# Reading a nanobody's interface with ribosomal protein mL53

The target, large ribosomal subunit protein mL53 from Wallemia (possibly one domain of it): MSIFSYVTNLKLLFNPFHSSSKLCRNVLSLVPPSASTQVNVNITKRDVNSQMVLEYKNGQKLDLEVTDNLDYHSLMRQISKTPNELKLKESI

The starting nanobody: EVQLVESGGRLVRTGGSLRLSCAASGFTINDYYVGWFRQAPGKEREVVAAILSSSGIIWHADFVKGRFTISRDNAKNTVYLQMNSLKPEDTAVYYCAATAADAGMPDELYWGQGTQVTVSS

The site combines the target's loop residues P16 and F17, its helical R25, and its strand residues F14, V39 and V41 to I43. The nanobody's Y33, F37, A50, T99 and L109 gather around target F17, CDR2 lies against the strands, and D107 in CDR3 pairs with target R25.

All structures and binding effects here are computed predictions; none is measured. Numbering runs sequentially along each chain, with no antibody scheme, and residues belong to the binder unless marked as the target's. Each step modifies the parent, the best design so far.

## Around the target's F17 loop and helix

Step 1. With A97R and L109I in CDR3, is predicted binding tightened or loosened?

Result: Loosened, by the look of it. In the parent, A97 grazes target F17 and L109 rests against it, but the variant cannot be placed reliably. Arginine may crowd that nonpolar spot, though either substitution could be responsible.

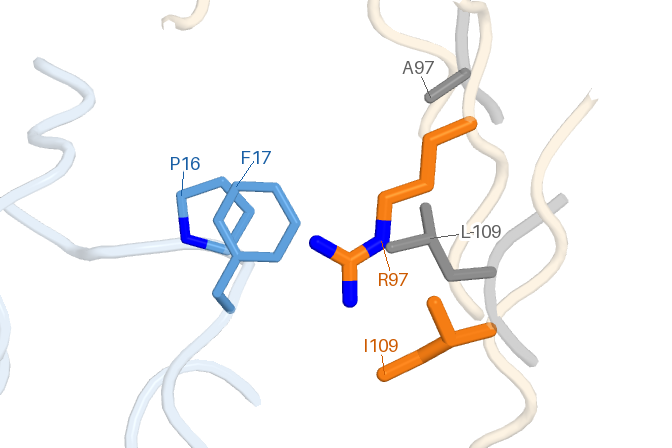
A97R and L109I near target P16 and F17, with old side chains gray, new ones orange and target residues blue. Throughout, dashed lines are the polar contacts of just the one model drawn; a bond that most other predictions lack is treated as absent in the text.

Step 2. You need a binder at least as good as the parent. Does S55R with D102V clear that bar?

Result: Yes, it is predicted to surpass it, and becomes the parent. Neither old residue holds a steady contact. R55, in CDR2, lies against target L28 and V31 and hydrogen-bonds to their backbone, while V102, in CDR3, only brushes target S29. Arginine's reach is a plausible explanation, but the substitutions are not tested separately.

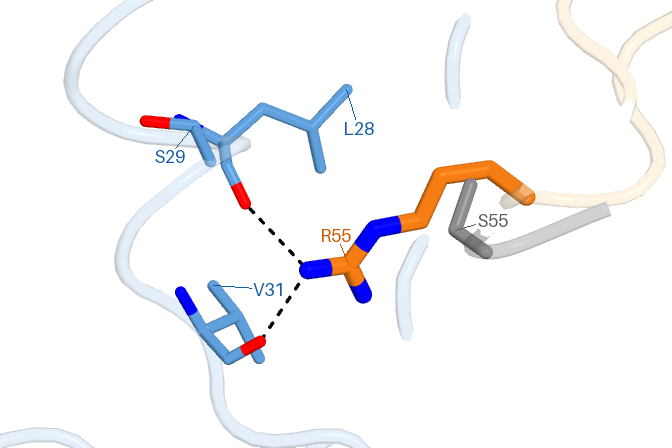
S55R beside target L28, S29 and V31.

Step 3. Does T99Y in CDR3 raise, lower or preserve predicted binding?

Result: It lowers it. Tyrosine keeps threonine's contact with target F17 and adds target R25, but D107 loses touch with target K22. The ring may be too bulky for CDR3 to settle as before.

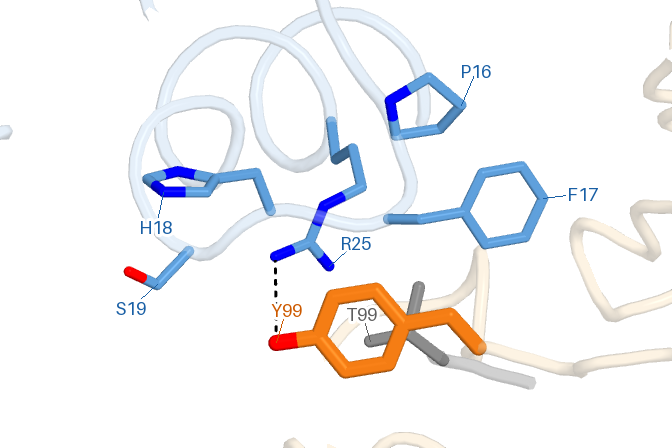
T99Y among target P16, F17, H18, S19 and R25.

## CDR2 and the target's strand

Step 4. Does W59I tighten or loosen the modelled binding?

Result: It loosens it. W59 rests on target I43 and hydrogen-bonds to its backbone. Isoleucine touches target V41 and I43 without that bond, and R55 loses its bond to target L28. A broad ring may seat CDR2 better than a compact side chain.

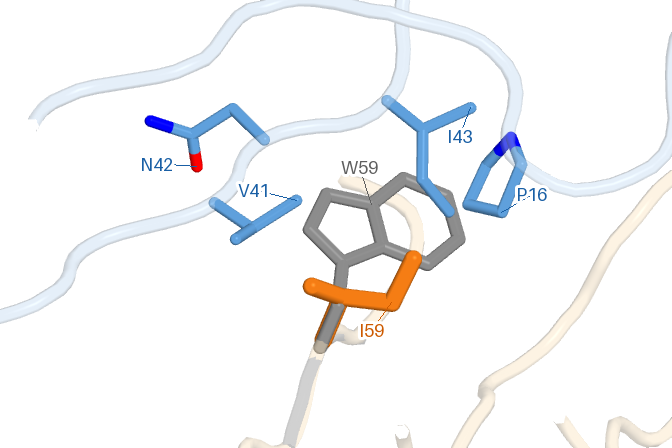
W59I near target V41, N42 and I43, with the old binder laid onto the new pose.

Step 5. Is the I57V variant expected to be at least as good as the parent?

Result: Yes, it roughly matches it, though the parent keeps I57. Both side chains meet target V41, so isoleucine's extra carbon seems to matter little.

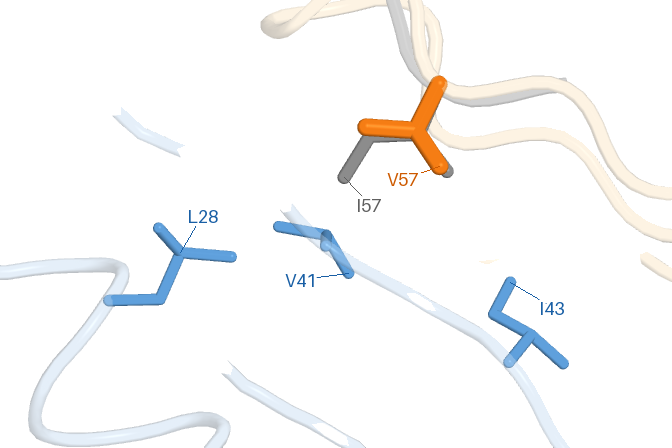
I57V beside target L28, V41 and I43.

Step 6. Is computed binding raised, lowered or preserved by W59S?

Result: Lowered. Serine, like tryptophan, touches target I43 and bonds to its backbone, while D107 parts from target K22. The bond alone is apparently insufficient, which again suggests that tryptophan's large surface matters.

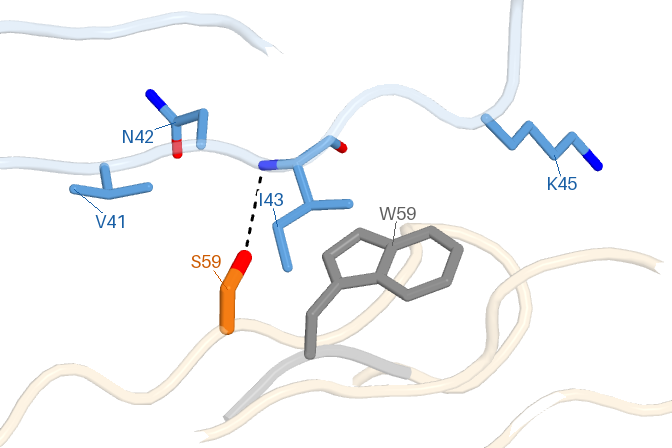
W59S beside target V41, N42, I43 and K45.

## CDR1, CDR3 and the target's helix

Step 7. With Y33W and A103H, is predicted binding tighter or looser?

Result: Tighter, and both carry forward. W33, in CDR1, retains tyrosine's contacts with target F14, P16, F17 and R25 and extends to target I43. A larger ring plausibly suits this mostly nonpolar patch. H103 keeps alanine's contacts with target N26 and S29, adding packing and a hydrogen bond with target Y72. This step alone cannot divide the credit.

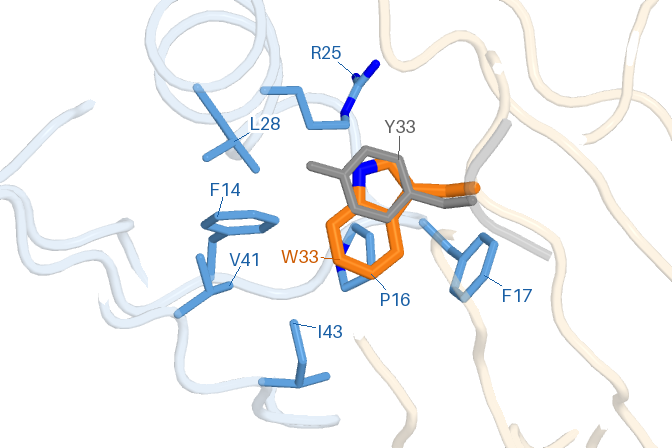
Y33W among target F14, P16, F17, R25 and I43.

Step 8. Does H103A meet the standard set by this new parent?

Result: Yes, it is predicted to exceed it, and becomes the parent. Alanine gives up target Y72 and S29, instead touching target K22 and bonding through its backbone to target N26. W59 also gains a bond to target N42. The small residue may let CDR3 fit the helix better. Since only Y33W now separates this design from that of step 2, tryptophan earns credit of its own.

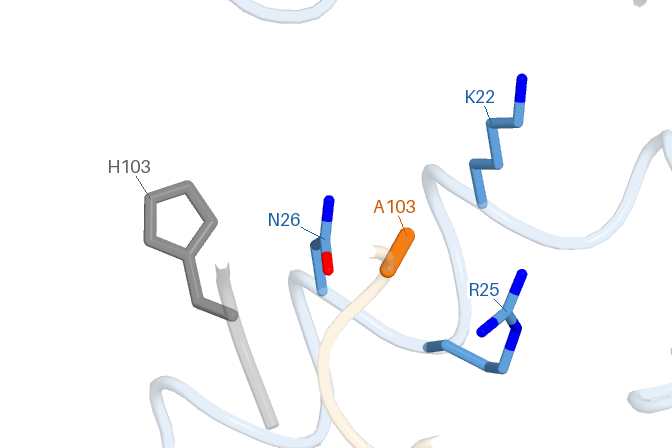
H103A near target K22, R25 and N26, with the old binder laid onto the new pose.

Step 9. Do W33M and D107K together raise, lower or preserve predicted binding?

Result: They lower it sharply, leaving no trustworthy pose. Methionine replaces the ring spanning target F14, P16, F17, R25 and V41. Lysine puts a positive charge where D107 meets target K22 and forms a salt bridge with target R25. Lost packing and charge repulsion could both contribute.

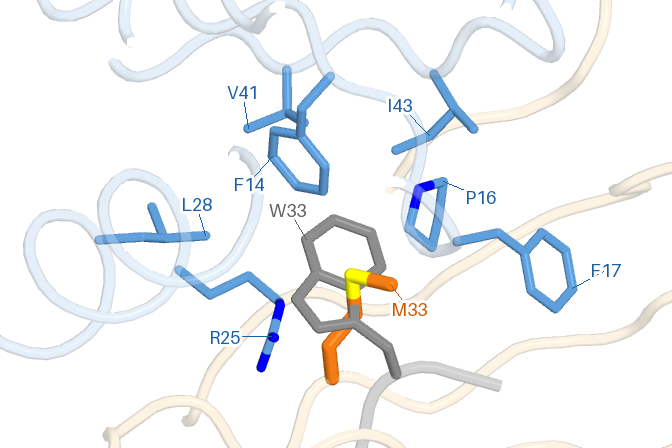
W33M among target F14, P16, F17, R25 and V41.

Step 10. With G35F and A101P, is modelled binding tightened or loosened?

Result: Greatly loosened. G35 only skims target F17; phenylalanine reaches target P16 and I43, while W33 and A50 lose target F17, suggesting crowding. Proline, which has no backbone NH, loses A101's backbone bond to target S29 and merely grazes the helix. Either change could be costly.

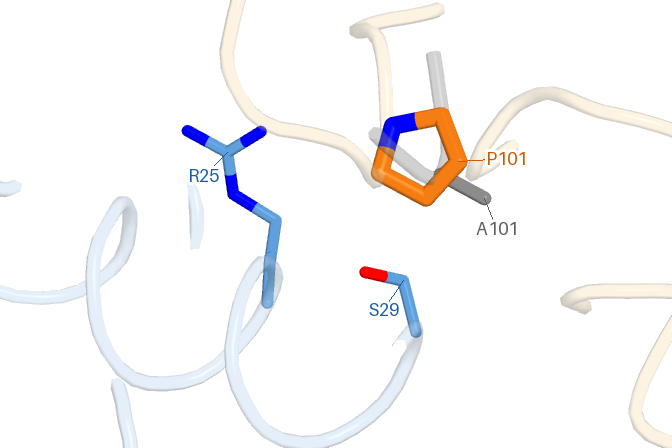
A101P beside target R25 and S29.

## Between the target's F17 and R25

Step 11. Does a variant with G56N and T99I at least equal the parent?

Result: No, it is predicted to fall far short. Position 56 has no lasting contact either way. In this parent, T99 touches target F17 and R25 and hydrogen-bonds to the latter. Isoleucine keeps the packing but lacks a hydroxyl, and A101 and A103 lose their backbone bonds to the helix. An indirect effect of G56N remains possible.

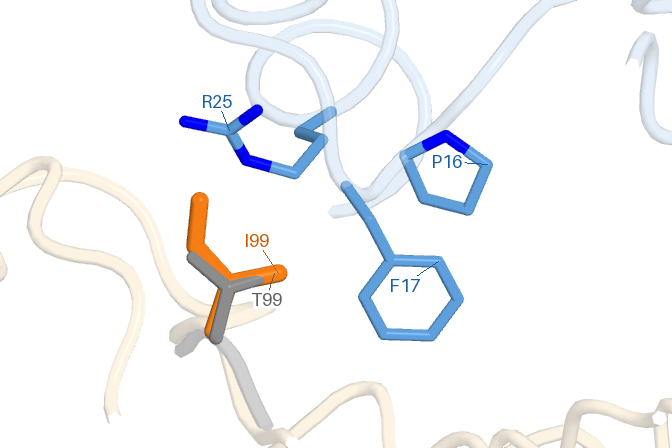
T99I beside target P16, F17 and R25.

Step 12. Does V34I in CDR1 raise, lower or preserve computed binding?

Result: It preserves it, and the parent keeps V34. Either residue makes only glancing contact with target F17, so there is probably little to gain or lose.

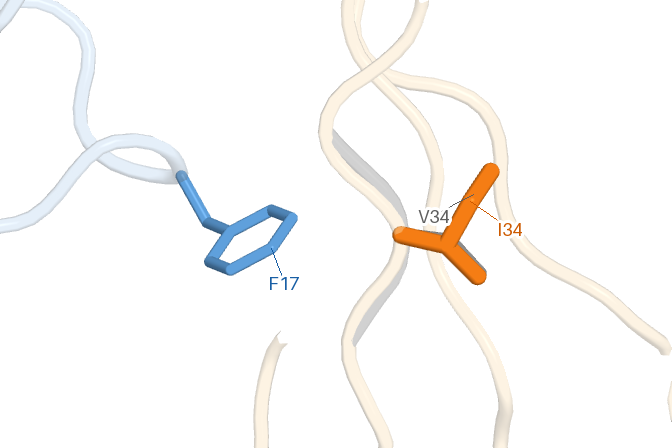
V34I near target F17.

Step 13. Are L52V and T99S expected to tighten or loosen binding?

Result: To loosen it, by a wide margin. Valine loses L52's light touch on target L28. Serine bonds to the backbone of target P16 but gives up threonine's hold on target F17 and R25. A hydroxyl without the neighboring methyl may be inadequate, although L52V could share the blame.

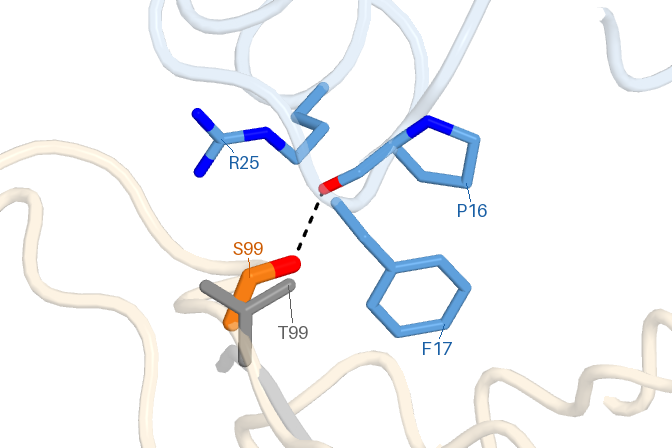
T99S beside target P16, F17 and R25.

Step 14. With the parent as the bar, does T99I paired with V102I clear it?

Result: No, it falls short in the prediction. Position 102 stays at the fringe of the interface. I99 touches target F17 and R25 without threonine's hydrogen bond, and the backbone bonds from A101 and A103 vanish again. The repetition points toward T99I without isolating it.

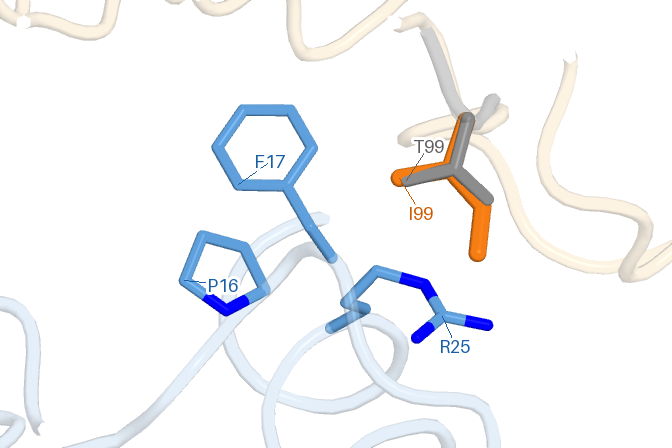
T99I with target P16, F17 and R25.

## Across the target's loop and strand

Step 15. Do G35R and W59Y raise, lower or preserve predicted binding?

Result: They lower it severely, and no dependable pose emerges. Arginine adds bulk and charge near target F17, while tyrosine replaces the tryptophan lying on target N42 and I43. Contacts cannot show which matters more.

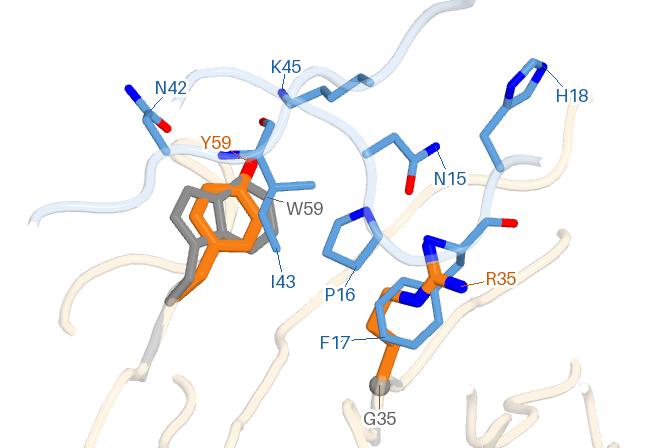
G35R and W59Y near target P16, F17, N42 and I43, with the variant laid onto the earlier design's pose.

Step 16. With W33Q and G35L, does modelled binding tighten or loosen?

Result: It loosens greatly. Glutamine touches target R25 and bonds to its backbone but abandons the rest of tryptophan's patch. Leucine meets target P16, whereas glycine grazes target F17. The binder shifts, and R55 loses its bonds to target L28 and V31. The missing ring and the added bulk may both unseat it.

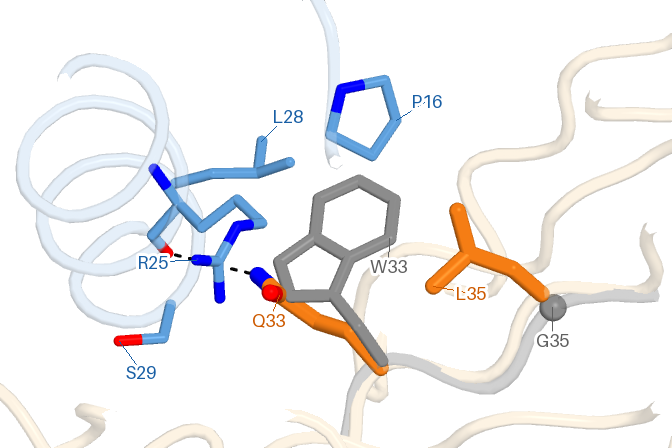
W33Q and G35L near target P16, R25, L28 and S29, with the old binder laid onto the new pose.

## The whole interface

The best design comes from step 8. It carries Y33W, S55R and D102V and is predicted to bind far better than the start.

Its sequence: EVQLVESGGRLVRTGGSLRLSCAASGFTINDYWVGWFRQAPGKEREVVAAILSSRGIIWHADFVKGRFTISRDNAKNTVYLQMNSLKPEDTAVYYCAATAAVAGMPDELYWGQGTQVTVSS

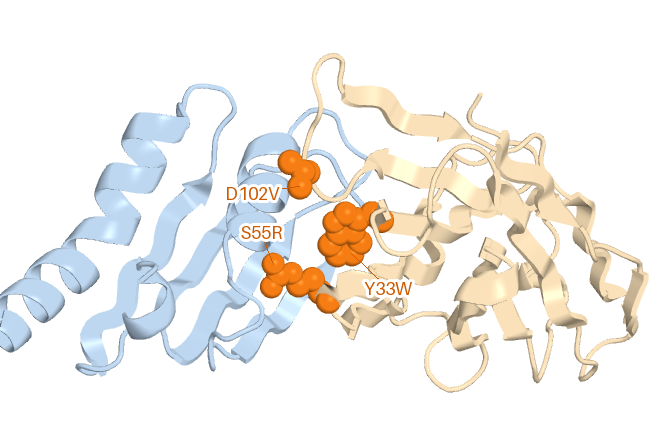
The final complex, with the target pale blue, the binder pale orange and side chains that differ from the start as orange spheres.

The predictions favor a nonpolar cradle for target F17, built from W33, F37, A50, T99 and L109, with tryptophan preferred over tyrosine at 33. At 99 they favor threonine, which is compact yet offers both packing and a hydroxyl. Along the target's strand, they prefer a large ring at 59 and accept isoleucine or valine at 57.

Toward the helix, the favored design has an acidic D107 for target R25, a small alanine at 103, and a CDR3 backbone bonded to target R25, N26 and S29. Its long R55 reaches the backbone of target L28, S29 and V31, though that gain is seen only alongside V102.

The predictions argue against shrinking W59 or putting a ring at 99. On the less certain evidence of paired substitutions, they also discourage bulk at 35, a nonaromatic residue at 33, arginine at 97, proline at 101 and a positive charge at 107.